The target is a DNA-binding response regulator of the NarL/FixJ family, from the Rhizobium/Agrobacterium group, and the sequence may cover just one domain. The site spans helices, strands and loops, with both nonpolar and charged side chains. All structures here are modelled, and each effect on binding comes from a computed interface score, not an experiment.

Target sequence: MQINDFFYLLEKKILIMDGHEGVCDASKRQFALSGVSIIGPVASVKDVSRAVSFHEPDAVIIDIRADDCDIVEIADRLDNLKIPFVFAAISTNKRDFVREGFNLNGDVAELRKITRALFLNAVSDVIP

Starting binder, a 64-residue minibinder: SRERNLRLAEQLYDYFKRKGYLNVSLRIVKGDDGEYYYEVEAYPPADSEDRRRRPPMHVVLEAQ

Folding the sequences together gives this model.
């Protein structure tokens, strides 16, 4: 195992709420190298609630492009459960990104933005 | 769809305001690719006594 900028991810569990594309292989590989367990993908409020109860994830990534999901209801439930989350565009194409948004698309720099937002305090620059 | 994206951006804006986030904004911005996007930003209170950590929210949705 290689220790790097993702040291804070070791043994973390991340739940993916994804409406249709799934997480690309490059992102899955980077998660595995960082010691992260991926839960899901799940696609409904009910399935998110079930996965949270059963797996107790440390964080959630909500696919902003999920068409059939009530994204706001999912966010509200996670907020009530005090589980950190972000909204991200999930895709299998590195070119499919928006500057300043969160993108889970196989690009390591984009993945770093997400994981730092979920687990590090961006306001203080302190690494926990 | 683009109509779905505007509705979602407005819902997220209202949601973040209701949950007490700071500096909540909804903007239309032009990306480096020349396309337009809805951008919703929201920041948790800096001195929240909540026992959990809330990340800053940056949501970007295609506008056209």
């Amino acid at each position: 195992m290689q220790i790097n900028d993702f040291f804070y991810l070791l043994e973390k569990k991340i739940l993916i709420m994804d409406g249709h594309e799934g997480v690309c292989d490059a992102s899955k590989r980077q998660f595995a190298l960082s010691g992260v367990s991926i839960i899901g993908p799940v696609a409904s409020v009910k399935d998110v609630s079930r996965a949270v109860s059963f797996h107790e994830p440390d964080a959630v990534i909500i696919d902003i492009r999920a068409d059939d999901c009530d994204i706001v209801e999912i966010a509200d439930r996670l907020d009530n459960l005090k589980i950190p989350f972000v909204f991200a565009a999930i895709s299998t194409n590195k070119r499919d990104f928006v500057r300043e948004g969160f993108n889970l698309n196989g690009d390591v720099a984009e993945l770093r933005k997400i994981t730092r937002a979920l687990f590090l305090n961006a306001v203080s620059d302190v690494i926990p | 769809s683009r109509e779905r994206n505007l509705r979602l951006a407005e819902q997220l804006y209202d949601y973040f305001k209701r949950k007490g986030y700071l500096n909540v904004s909804l903007r239309i911005v032009k990306g480096d690719d020349g396309e337009y996007y809805y951008e919703v930003e929201a920041y948790p209170p800096a001195d929240s006594e909540d026992r959990r950590r809330r990340p800053p929210m940056h949501v970007v949705l295609e506008a056209q």

The binder's first helix lies along target V72, A75 and D76, its third strand runs past target I64, F85 and F87, and its second strand reaches target V98. Each step mutates the current lead, initially this starting design, and is compared with it.

What does V59L, in the binder's third strand, do? It ranks worse. Valine rests against target I64 and F87, whereas leucine only grazes F87. The binder shifts, gaining some polar contacts but losing two hydrogen bonds to the target backbone, which suggests that the longer side chain fits poorly.

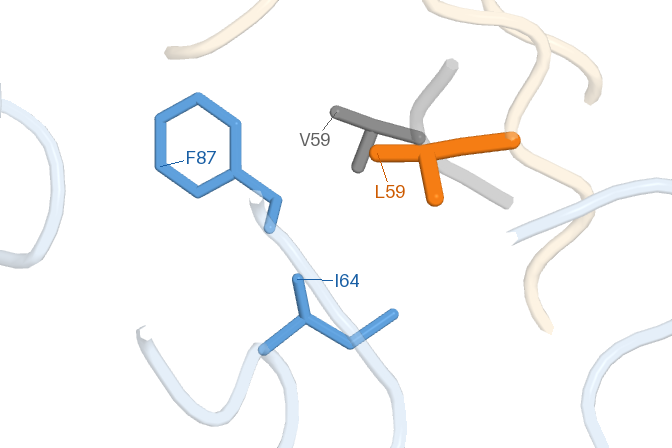
V59L beside target I64 and F87, with the old side chain gray, the new one orange and target residues blue. In every panel, a dashed line is a polar contact in that particular model; the text counts only contacts that most of the models share.

How does Y37W/H58F, in the second and third strands, fare? The pair is predicted to be neutral and is not kept. Tryptophan meets target V98 as tyrosine does, and F58 settles against target F102, which histidine only brushes. The loss of two salt bridges and a hydrogen bond elsewhere may offset that gain.

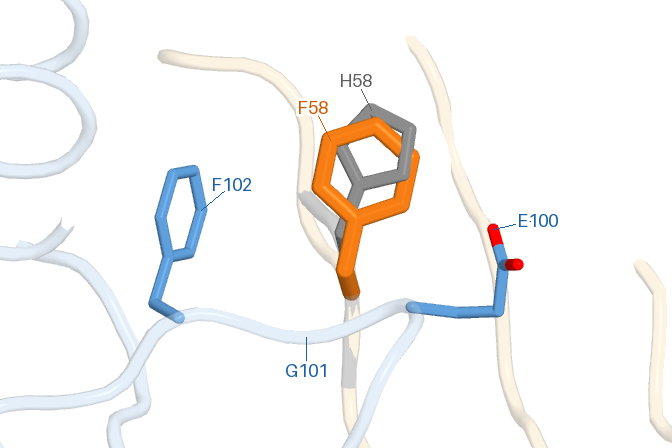
H58F with target E100, G101 and F102.

What follows from Q11N/R52Y, in the first helix and a loop? The ranking hardly moves, and the lead stays. Binder position 11 remains at the fringe of target V72. Tyrosine 52 removes a positive charge from beside target K82, hydrogen-bonds to D79 and lies against K82, I83 and P84, yet these attractive contacts yield no net benefit.

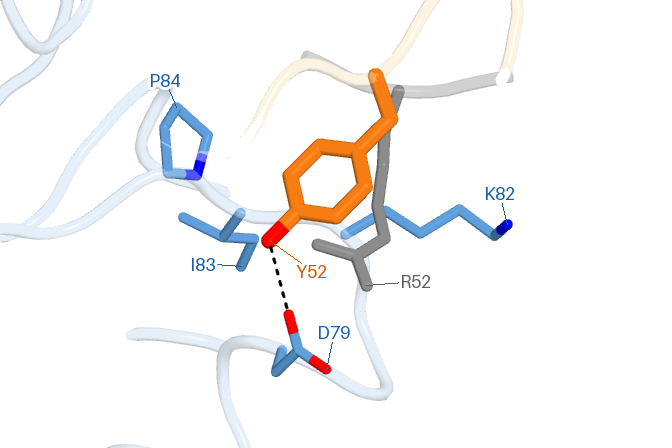
R52Y with target D79, K82, I83 and P84.

What about R4L/Y15K, both in the first helix? This variant is far inferior by the score and has no reliable modelled pose. In the lead, binder R4 hydrogen-bonds to the backbone of target I64 and A66, and Y15 covers V72, A75 and D76. Leucine's side chain cannot form such bonds, and lysine brings charge to a partly nonpolar patch, so either could be responsible.

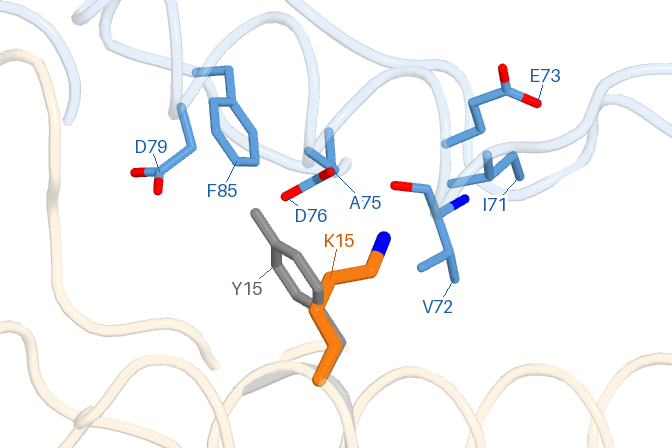
Y15K laid onto the earlier design's pose, near target V72, A75, D76 and D79.

How does Y15M compare? It is predicted to strengthen binding and becomes the current lead. Methionine keeps the contacts with target V72, A75 and D76 while giving up tyrosine's hydrogen bond to the A75 backbone. Binder Y21 now hydrogen-bonds to target D79, and binder D33 reaches R99, although a salt bridge to K82 is lost. A flexible nonpolar side chain may let the helix seat more comfortably.

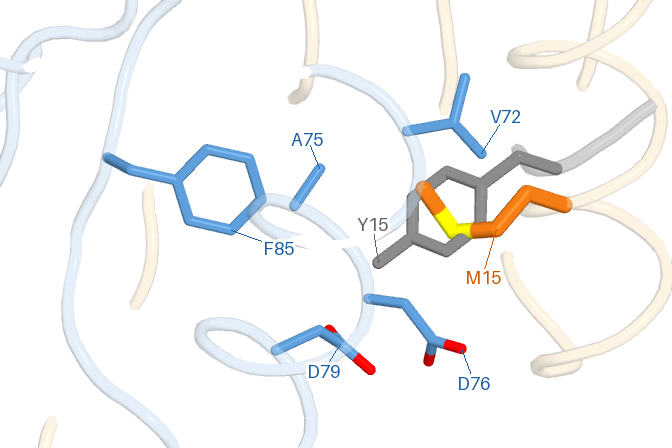
Y15M with target V72, A75, D76 and D79.

What is the effect of R4Q/R53N, in the first helix and a loop? The design ranks worse. Glutamine 4 makes no lasting contact, so the bonds to the backbone of target I64 and A66 disappear. Binder R53 leans on target N121, but asparagine only skims it and nearby residues. Both replacements may be too short, though their effects cannot be separated.

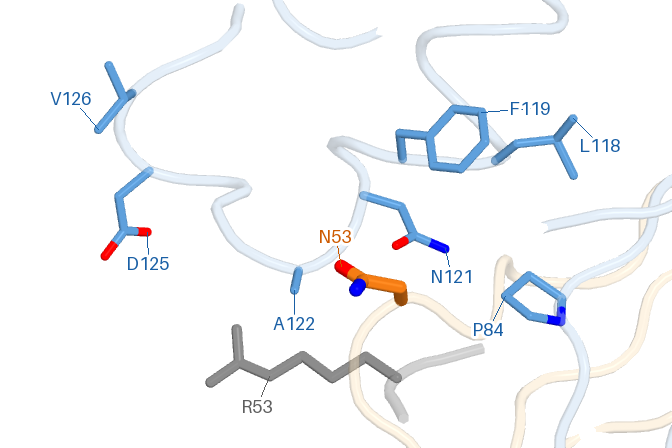
R53N with target P84, L118, F119 and N121.

How does the third strand take V59W? The mutation is predicted to be strongly deleterious, and the binder can no longer be placed with confidence. Valine sits against target F87, where a bulky indole probably finds too little room.

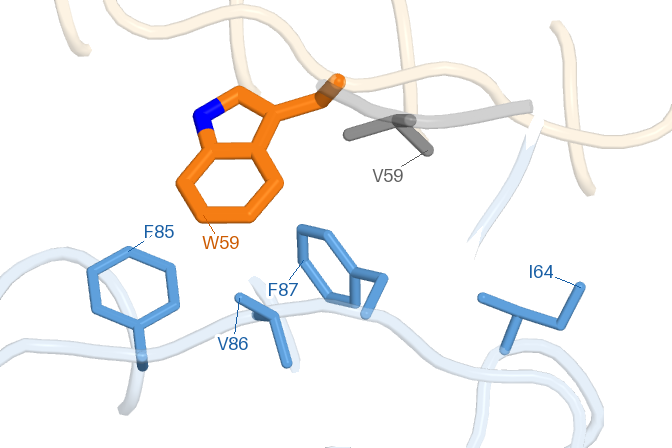
V59W with target I64, F85, V86 and F87.

What comes of P55H/M57H, in a loop and the third strand? The pair ranks better and is carried forward. Binder P55 touches target P84 and A117, while H55 touches P84 and F85 and hydrogen-bonds to the F85 backbone. H57 keeps methionine's contact with F85. The new bond is a plausible source of the gain, but neither histidine is tested alone.

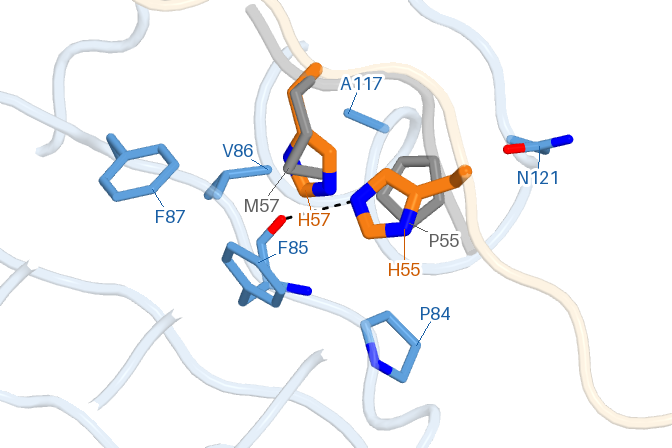
P55H/M57H with target P84, F85, F87 and A117.

How does L12P/L61I, in the first helix and third strand, turn out? It ranks far worse, with no dependable pose. In the lead, binder L12 rests on target F87 and L61 on I64. Proline within a helix disrupts backbone hydrogen bonding, making it the likelier culprit, though isoleucine's different branching may also matter.

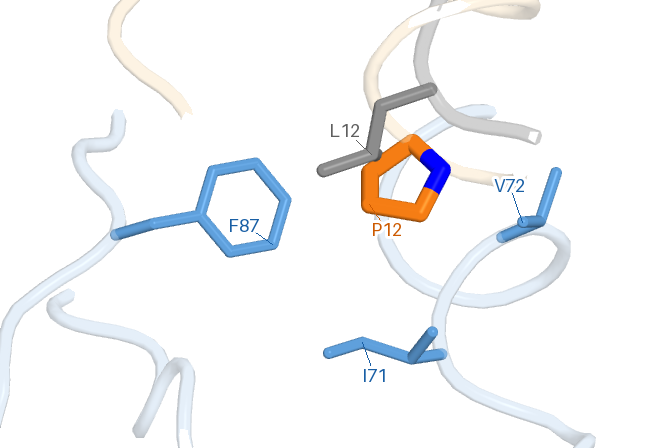
L12P with target I71, V72 and F87.

What does the loop mutation R52Q change? The score is much the same, so the lead is retained. Arginine now has little contact with target K82, while uncharged glutamine lies against it. Along with the earlier tyrosine variant, this suggests a tolerant binder position.

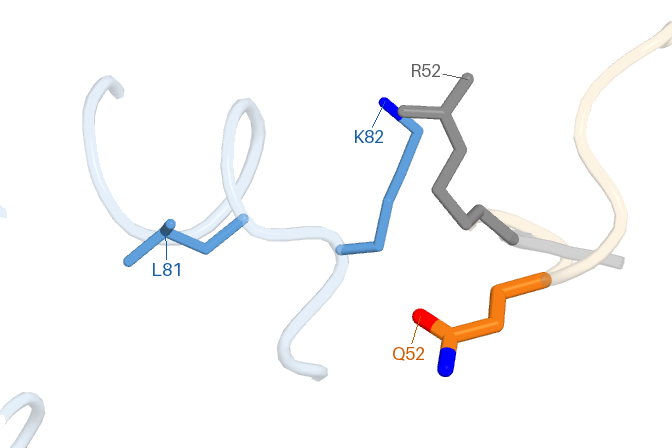
R52Q with target L81 and K82.

Where does R18F/V59M, in the first helix and third strand, land? It is predicted to weaken binding. Binder R18 forms a salt bridge with target D76, and phenylalanine offers no steady contact in its place. M59 keeps target F87 and adds I64, but binder H55 trades P84 for A117. The lost charge pair, crowding at position 59, or both could explain the decline.

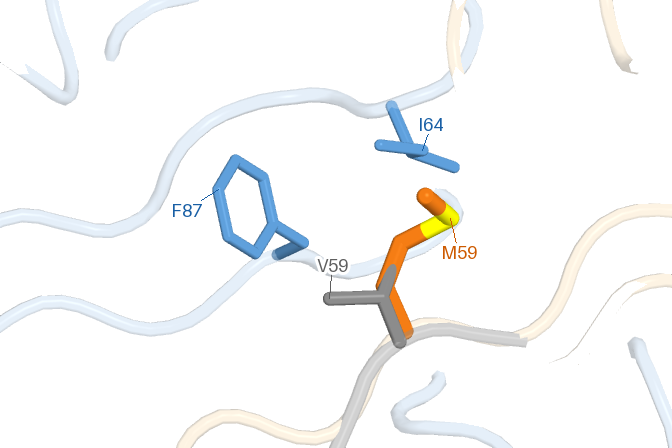
V59M with target I64 and F87.

What happens with R4H/D33Y, in the first helix and a loop? The predicted effect is neutral, and neither mutation is kept. Histidine 4 loses the bonds to the backbone of target I64 and A66 and the contacts with R65 and D68, merely grazing D67. Tyrosine 33 lies against target R99, which aspartate scarcely reaches in this model. The changes may cancel, or R4 may matter less than its contacts suggest.

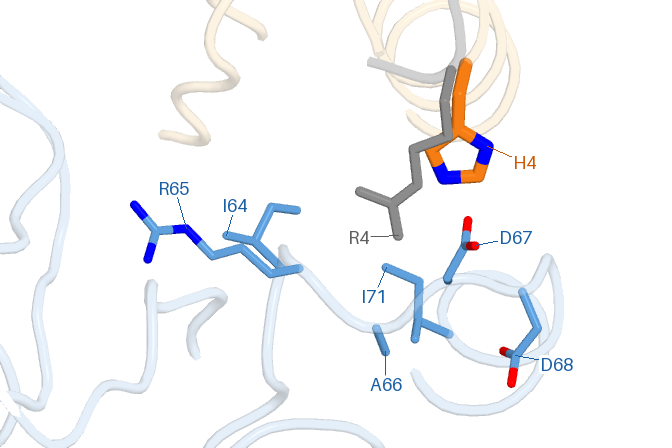
R4H with target I64, R65, A66, D67 and D68.

And D33E, in the same loop? It ranks level with the current lead, which stands. The longer glutamate reaches target R99, but binder Y37 loses its own contact with that arginine, so one contact seems simply to replace another.

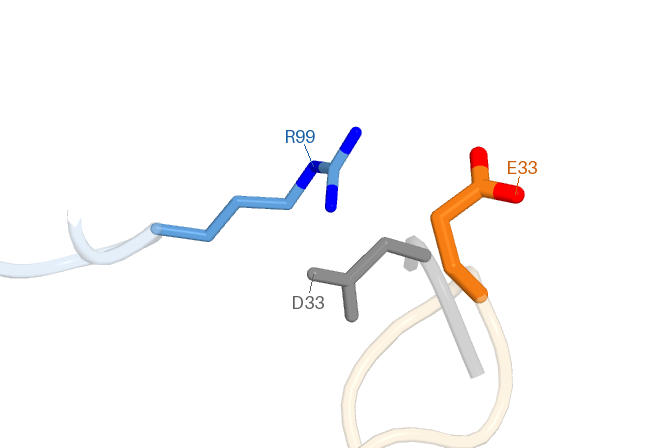
D33E with target R99.

How does Q11M/E62P, in the first helix and third strand, perform? It is superior by the score and becomes the current lead. Binder Q11 only brushes target D68 and V72, whereas methionine nestles against D68, C69 and V72. Proline 62 keeps glutamate's contact with target V98 and removes a negative charge. Wider helix packing is a likely benefit, but the credit belongs to the pair.

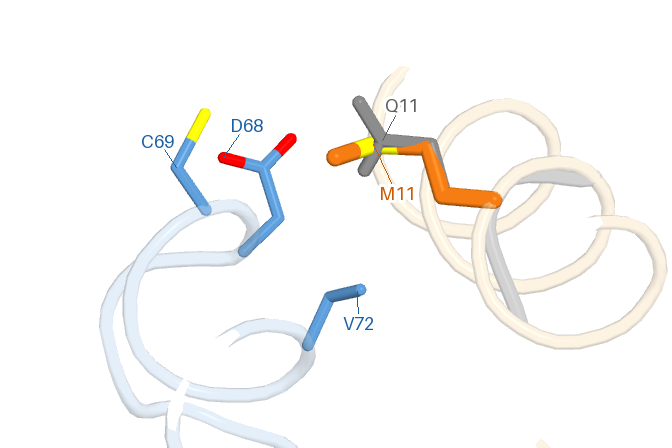
Q11M with target D68, C69 and V72.

What results from D33W/P62I, in a loop and the third strand? Predicted binding weakens sharply, and the pose becomes uncertain. In the lead, binder D33 touches target R99 and P62 touches V98. Added bulk or the loss of proline's rigidity could be at fault, but the contacts do not settle it.

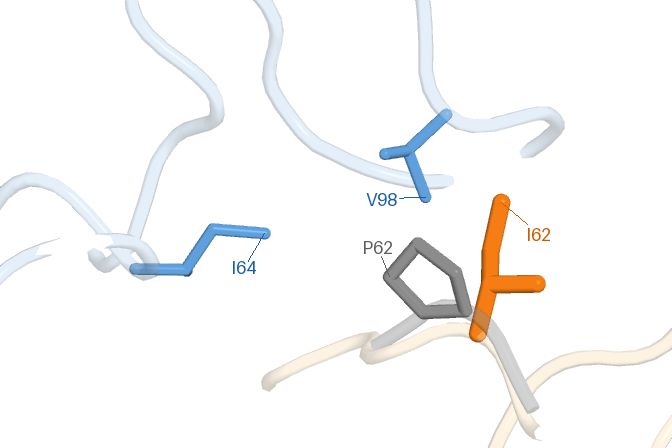
P62I laid onto the earlier design's pose, near target I64 and V98.

What does Y37E do in the second strand? It ranks worse. Tyrosine lies against target V98 and R99, while glutamate leaves V98 and hardly reaches R99, and binder D33 loses R99 too. Despite the arginine's positive charge, this spot appears to prefer a broad ring to an acid, consistent with the tolerated tryptophan earlier.

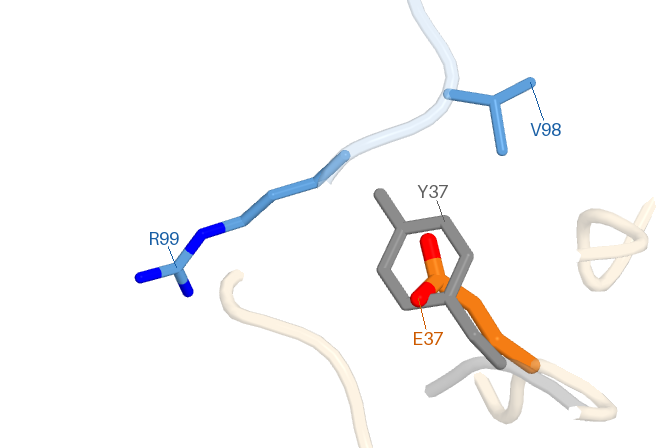
Y37E with target V98 and R99.

How does V59F/P62F, both in the third strand, compare? It is far inferior by the score. F59 still meets target F87, but F62 loses V98 and finds no stable partner. Binder Y37 and H55 let go of target R99 and P84, and H58 loses its hydrogen bond to the E100 backbone. The two rings probably unsettle the strand, though their separate shares are unknown.

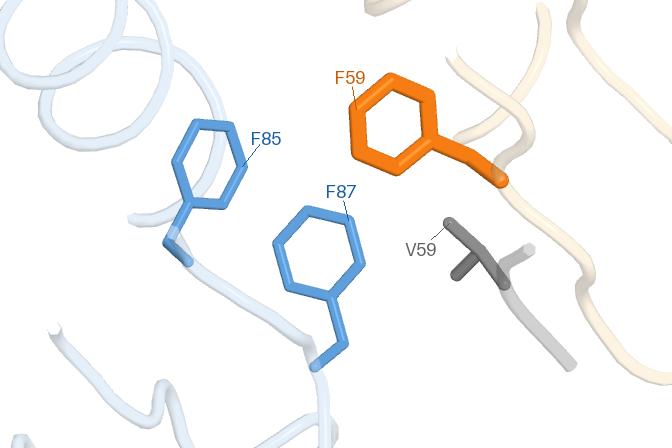
V59F with target F85 and F87.

The best design overall carries Q11M/Y15M/P55H/M57H/E62P. It ranks far better than the start, and its predicted interface is confident.

Final sequence: SRERNLRLAEMLYDMFKRKGYLNVSLRIVKGDDGEYYYEVEAYPPADSEDRRRRHPHHVVLPAQ

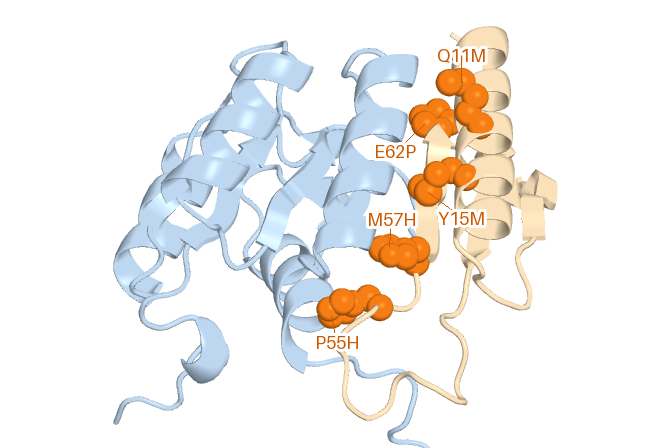
The final complex, with the target pale blue, the binder pale orange and side chains that differ from the start as orange spheres.

Against this target, the predictions favor an intact first helix with nonpolar side chains: L8 on target D68 and I71, methionines 11 and 15 around V72, and L12 and F16 on F87. At its edges, binder R7, R18 and K19 pair with target D68, D76 and D79, while R4 bonds to the backbone of I64 and A66, although one variant holds level without it.

Along the binder's sheet and adjoining loop, the predictions favor histidines 55 and 57 by target P84 and F85, a compact valine 59 on F87, L61 on I64, and an aromatic residue 37 and proline 62 by V98. Extra contacts from binder positions 33 and 52 bring no evident gain. The changes to avoid are anything larger than valine at 59 and an acid at 37. On the weaker evidence of paired mutations, so are proline at 12, lysine at 15, loss of the positive charge at 18, and bulky replacements at 62.